Target, a beta-hydroxyacyl-ACP dehydratase from Verrucomicrobiota: MDPVSLGLPHRDPFVFVDRVVDLQPGESARGEKVFSPDDPMFRGHFPGDPLVPGVILTEALAQMAGIAGGGDGRRFLLSAIRSMKFPSGARPEQLVDLQARRTGAMGGLWMFDVSARVGETVVAEGQVVLNEVTA

Starting design, a 71-residue minibinder: MEYLYDVYVDVYDKDGEKIDDFEFEDYAYEPKDIAIKLARNAGFNKLVYKDGILTASKDDETAIVDARRRR

Folding the sequences together gives this model.
């Protein structure tokens, strides 16, 4: 499934979800990302040793959470990042599995547990909070 | 001095049916600060704080917020 067709508002060069493989609207989403070794960020992070920045993995997970909570024209902004950990690194050309599961919603505020994996190795996990924007 | 709180939230629709509940941790000087900040960020506009419990209302939704000091 294409993230844009599922309502992701982000566009190149700031899209960190390549495809959605499972979607339970309002509840959860799973998707995938493969980072290109040609991405300009790897020239600086780090020269000769490209590594996906933890903050970029966090953005990928926030985009996945927005897809999970999306539908009915809902749009979100990232409101908070909680307890985010990066136990291992992700590198270009690796398949990064992205998961978001809603843990609660209160008014326009939505909370998600998120995780990213390369194979069975966790490369990011934590909680993100999204807030609905009014159109 | 900030303290660690366990925050508990119950959410109800216009018919009084619970539609969600969740919990999280937060730091604050006092529990009222957590509850009011959360409710305002979530877009609630009618806030009543009584006996350590925030009751927040908007349109068709009510939330009950209870922040309990851990230590």
């Amino acid at each position: 499934m294409d993230p844009v067709s599922l309502g992701l508002p982000h566009r190149d060069p700031f899209v960190f979800v390549d495809r959605v493989v499972d979607l339970q609207p309002g509840e959860s989403a799973r998707g995938e990302k493969v980072f290109s070794p040609d991405d300009p960020m790897f020239r600086g992070h780090f020269p000769g040793d490209p590594l996906v920045p933890g903050v970029i993995l966090t953005e990928a997970l926030a985009q996945m959470a927005g897809i999970a909570g999306g539908g009915d024209g809902r749009r979100f902004l990232l409101s908070a990042i909680r307890s985010m950990k990066f136990p291992s690194g992700a590198r270009p050309e690796q398949l990064v599995d992205l998961q978001a599961r809603r843990t609660g919603a209160m008014g326009g505020l939505w909370m998600f547990d998120v995780s990213a994996r390369v194979g069975e190795t966790v490369v990011a996990e934590g909680q993100v909070v999204l807030n609905e924007v009014t159109a | 001095m900030e303290y660690l709180y366990d925050v508990y939230v119950d959410v109800y629709d216009k018919d009084g049916e619970k539609i969600d509940d969740f919990e999280f941790e937060d730091y604050a000087y006092e529990p009222k600060d957590i509850a009011i900040k959360l409710a305002r960020n979530a877009g609630f506009n009618k806030l009543v704080y009584k006996d350590g419990i925030l009751t927040a209302s908007k349109d068709d939704e009510t939330a009950i917020v209870d922040a309990r000091r851990r230590r």

The site centres on two target strands and their connecting G107–G108 loop, with M106, L109 and M111 offering nonpolar surface and R82 and R102 positive charge. The binder brings its second strand and its helix against this patch. Residues numbered 71 or below are the binder's, and higher numbers are the target's. All structures and binding effects here are computed, and only experiments could confirm them.

Round 1 combines V9R, F22L, L38E and A39Q, which make predicted binding much worse than the starting design's. No reliable pose emerges. F22 and L38 had packed against target M106, with V9 and A39 at its fringe. Surrounding a methionine with charged and polar groups is a plausible cause, though no swap is isolated.

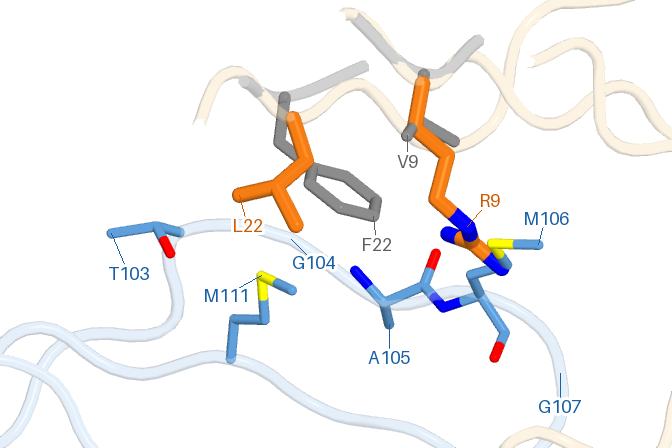
F22L and V9R overlaid on the earlier pose near target M106 and M111, with old side chains gray, new ones orange and target residues blue. The close-ups each come from a single predicted structure, whose polar contacts are dashed; the text counts only contacts that most of the models share.

Round 2 tries D59P, and it raises predicted affinity. Neither residue at this binder loop position holds a contact with the target, so contacts do not explain the gain, although proline may stiffen the loop. This design becomes the current lead.

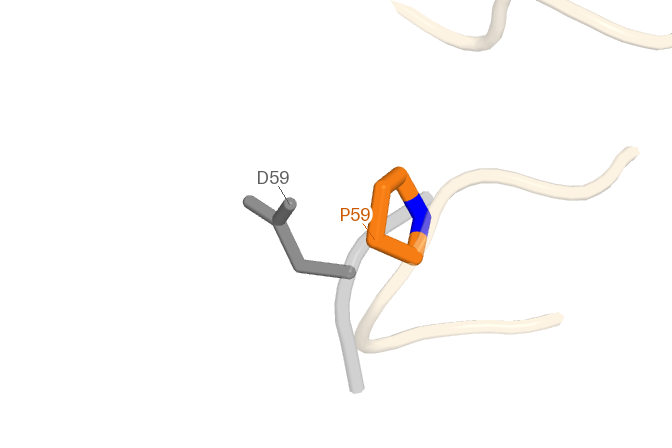
D59P, with no target residue close enough to draw.

For E61L in round 3, predicted binding heads sharply downward. The glutamate, on the binder's fifth strand, hydrogen-bonds to the backbone of target G107. Leucine has no polar group to offer and only grazes that residue, which suggests the bond matters.

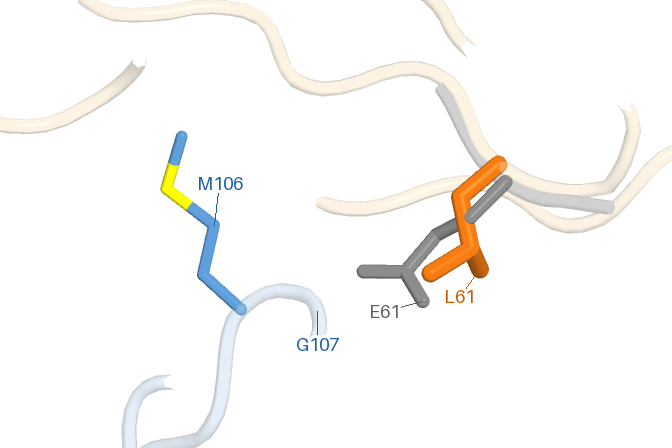
E61L beside target M106 and G107.

In round 4, A42I leaves the binder predicted to bind far less well, with no dependable pose. The helix alanine nestles against target M106 and L109 while its backbone bonds to that of G108. So close an approach probably leaves no room for a branched side chain.

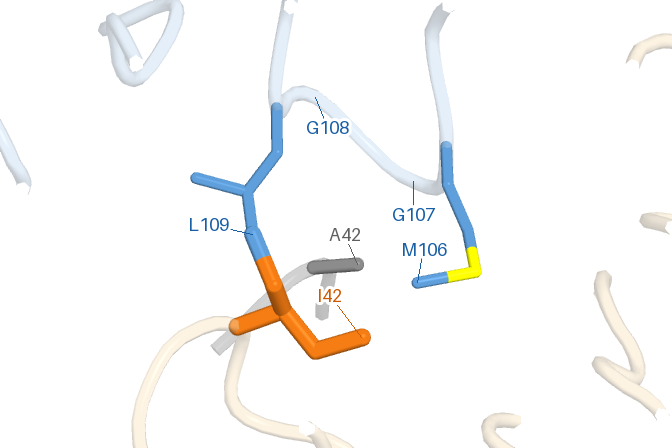
A42I beside target residues M106 through L109.

Round 5 brings L38V, N41D, F44M and E61L, and expected affinity falls steeply. The model cannot place the binder with confidence. L38 and F44 had covered target M106, and the backbone of N41 had bonded to N131. E61L is costly on its own, so the other swaps cannot be judged.

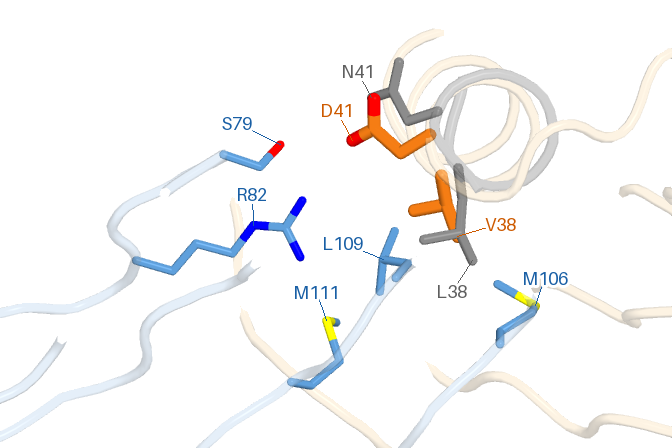
N41D and L38V near target S79, M106 and L109.

With D21V, F22G, E61D and V65D in round 6, the predicted direction is strongly downward, and the pose is uncertain. D21 and V65 had only brushed the target, but glycine removes the ring lying across target G104, A105, M106 and M111. Aspartate at 61 may also struggle to bond to G107.

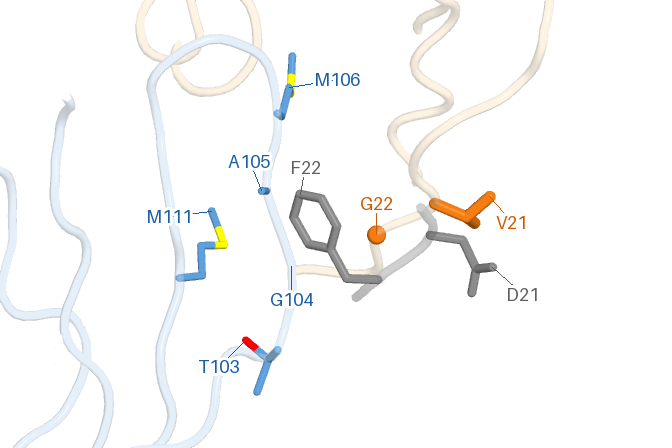
F22G and D21V overlaid on the earlier pose near target T103 through M106 and M111.

Round 7's E25W makes modelled binding much worse, leaving no trustworthy pose. In the current lead this second-strand glutamate makes only slight contact with target R82, so the contacts hardly explain the loss. Tryptophan's bulk, or the missing negative charge near the arginine, may be responsible.

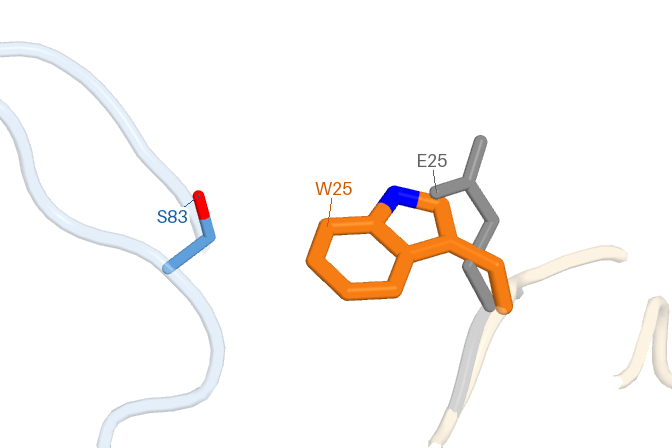
E25W overlaid on the earlier pose beside target S83.

Round 8 tests N41F, which keeps predicted affinity about where it is. The ring packs from the helix onto target S79 and L109, but the backbone bond to N131 disappears, as does the salt bridge from binder D26 to R82. Gains and losses may cancel, and the swap is not kept.

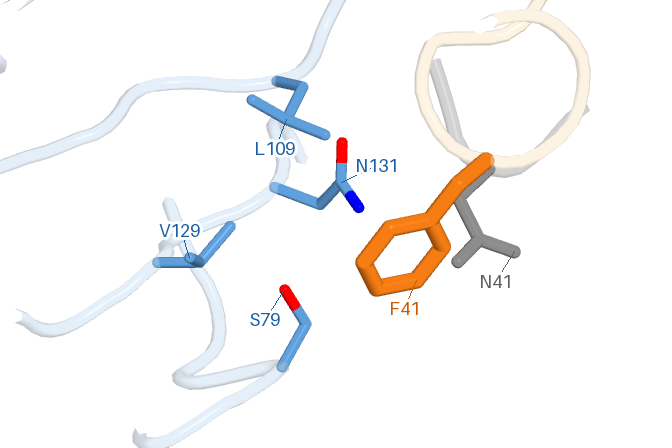
N41F among target S79, L109, V129 and N131.

For L38I, A42S, E61Y and V65I in round 9, computed binding drops a long way and no pose is convincing. Positions 38, 42 and 65 had all touched target M106, and 61 had bonded to G107. Even modest reshaping may spoil that fit, though the large tyrosine is equally suspect.

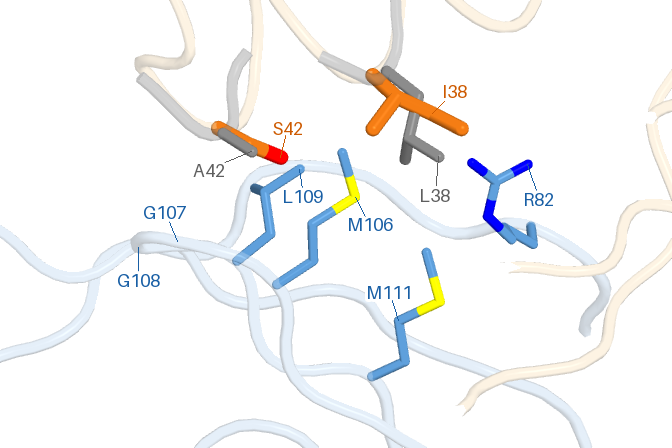
A42S and L38I overlaid on the earlier pose near target M106, L109 and M111.

In round 10, D26R is predicted to weaken binding greatly, and the binder has no settled placement. The second-strand aspartate forms a salt bridge with target R82. Reversing its charge likely turns attraction into repulsion.

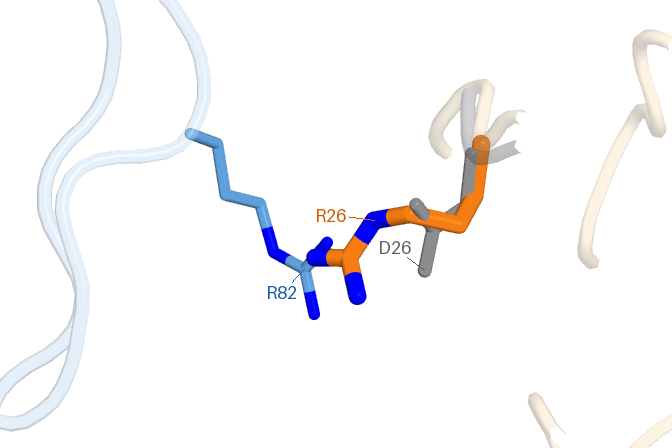
D26R overlaid on the earlier pose beside target R82.

Round 11 joins D26E, K37N, N41F and E61Q, and together they lift predicted affinity. E26 keeps the salt bridge to target R82, Q61 keeps the bond to G107, and position 37 stays off the interface. F41 now packs on S79 and L109 while retaining the backbone bond to N131, and binder V9 settles against M106.

Unlike round 8, the new packing comes without those polar losses. The longer glutamate may help, but no single swap can take the credit. All four enter the current lead.

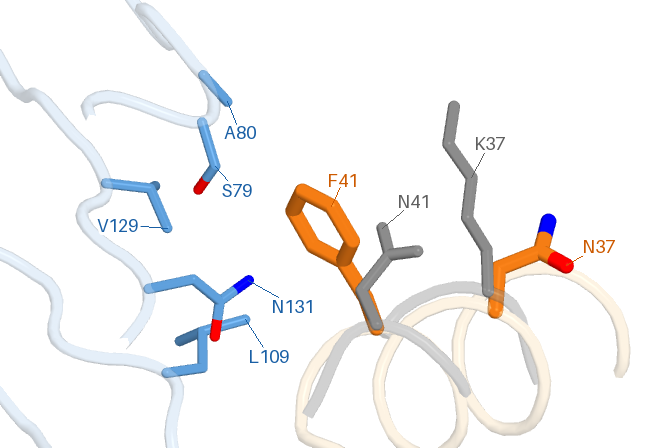
N41F and K37N near target S79, A80, L109 and N131.

With F24L, E25Q, L38M and A42S in round 12, expected binding moves far downward. Q25 keeps its backbone bond to target R82, M38 still meets M106, and S42 adds a bond to the M106 backbone. However, L24 holds M111 but loses R82, and S42 loses L109. Binder F41 also leaves S79 and L109, and V9 leaves M106. An extra hydrogen bond apparently cannot repay so much lost packing.

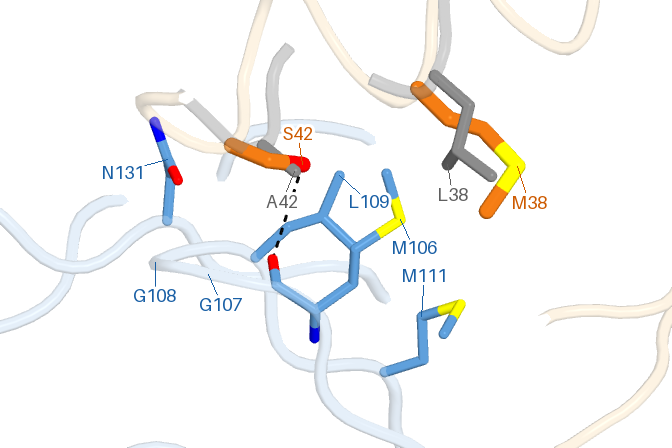
A42S and L38M near target M106, G108, L109 and M111.

Round 13's K58M makes no appreciable difference to predicted binding. On the binder's fourth strand, methionine rests against target G107 where lysine only skimmed it. That contact seems to add little, and the current lead stands.

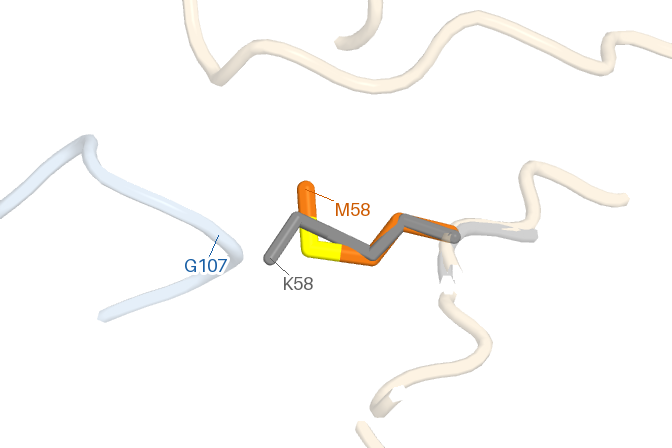
K58M beside target G107.

Round 14 applies K18E, A28G, P31A and K58M, which raise modelled affinity. M58 again meets target G107, while binder A63 loses its contact with M106. The other swaps, in a loop, the second strand and the helix, have no lasting target contact. Since K58M alone is neutral, they probably contribute indirectly, in a way the contacts do not reveal. All four are carried forward.

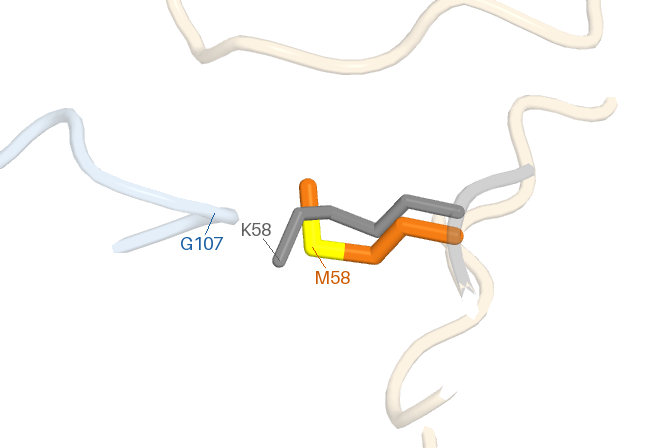
K58M next to target G107.

For M1R, F22D, A42D and L47V in round 15, the predicted trend is steeply downward, with no credible pose. Positions 1 and 47 were away from the interface, but F22 and A42 both lay against target M106. Burying carboxylates there is the likeliest problem.

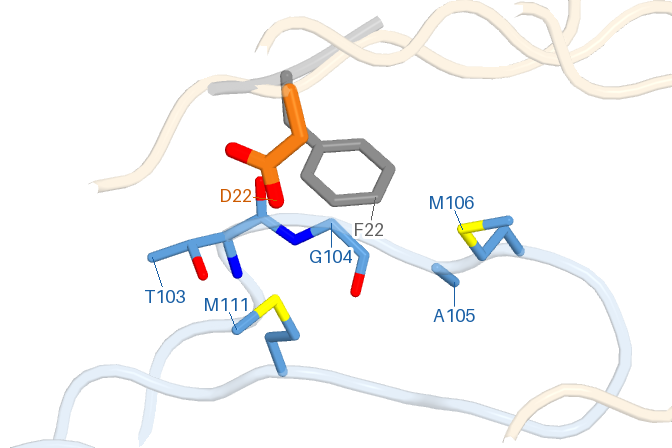
F22D overlaid on the earlier pose near target G104, A105, M106 and M111.

In round 16, D20W, E26Q, F41L and A42F make the binder a much poorer predicted partner, without a well-defined pose. The swaps remove the acids paired with target R102 and R82, shrink the side chain on S79 and L109, and put a ring in the snug alanine position. Any of these could contribute.

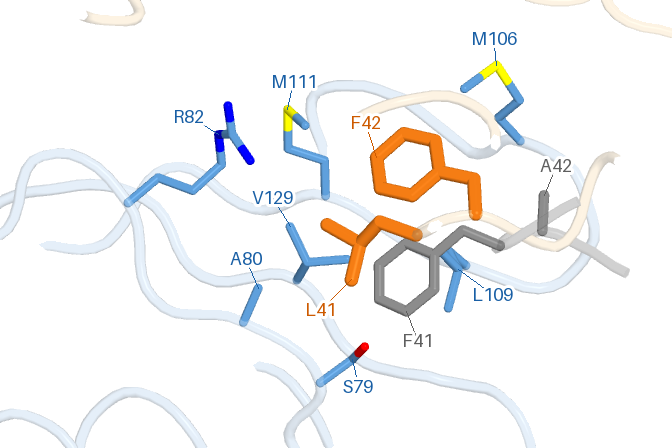
A42F and F41L near target S79, M106, L109 and M111.

Round 17 uses D20R, F22M, E25Q and E26T, and they lower computed affinity by a wide margin. R20 leans on target A105 and W110 but gives up the R102 salt bridge and the bond to the A105 backbone. T26 scarcely reaches R82. M22 still covers M106 and M111, trading A105 for L109, and Q25 keeps its backbone bond. With packing largely preserved, the lost salt bridges are the leading suspects.

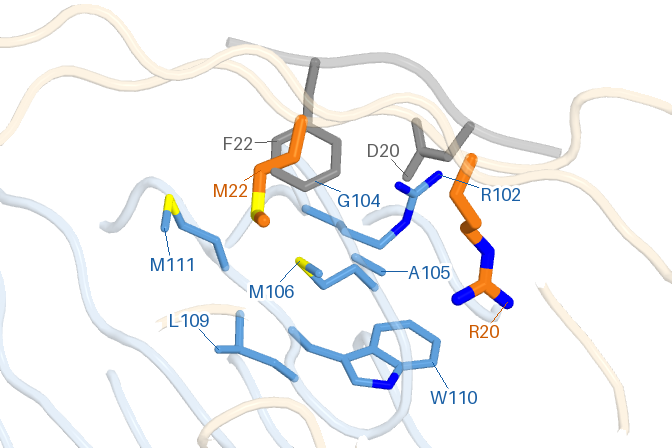
F22M and D20R near target R102, A105, M106, W110 and M111.

For Q61N in round 18, predicted binding stays essentially level. The shorter amide still bonds to the backbone of target G107, and binder A63 regains M106. Hydrogen bonding seems to matter more than exact length here. The current lead keeps Q61.

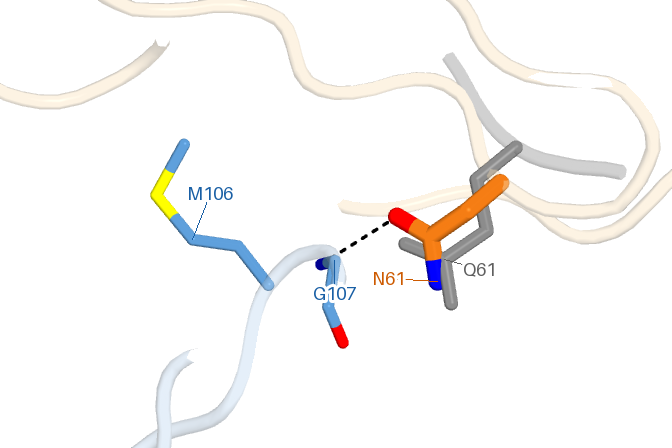
Q61N beside target M106 and G107.

The best design overall comes from round 14 and carries K18E, D26E, A28G, P31A, K37N, N41F, K58M, D59P and E61Q. It is predicted to bind far better than the starting design, and its modelled interface is confident.

Final sequence: MEYLYDVYVDVYDKDGEEIDDFEFEEYGYEAKDIAINLARFAGFNKLVYKDGILTASMPDQTAIVDARRRR

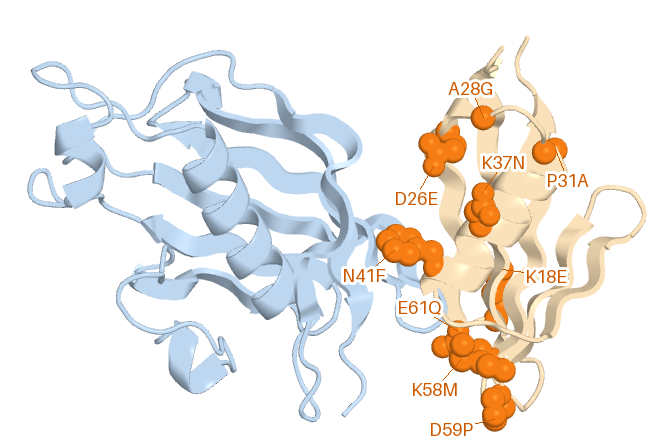
The final complex, with the target pale blue, the binder pale orange and side chains that differ from the start as orange spheres.

The predictions favor a nonpolar pocket around target M106, built from binder V9, V11, F22, L38, A42 and F44, with the rings of F22 and F24 covering M111. Position 42 appears to need a very small side chain, with alanine allowing the helix backbone to meet G108. Phenylalanine at 41 adds packing on S79 and L109, but appears in an improved design only alongside other swaps.

Around that pocket, the models favor acids facing the target's arginines: aspartate at 20 for R102, and aspartate or glutamate at 26 for R82. Position 61 suits a side chain that bonds to the G107 backbone, as glutamate, glutamine and asparagine do. Proline at 59 helps without a steady target contact.

The predictions argue against bulk at 42, tryptophan at 25, leucine at 61 and arginine at 26. They also disfavor charges beside M106, loss of the acid at 20 and replacement of F22, although that evidence comes only from combined swaps.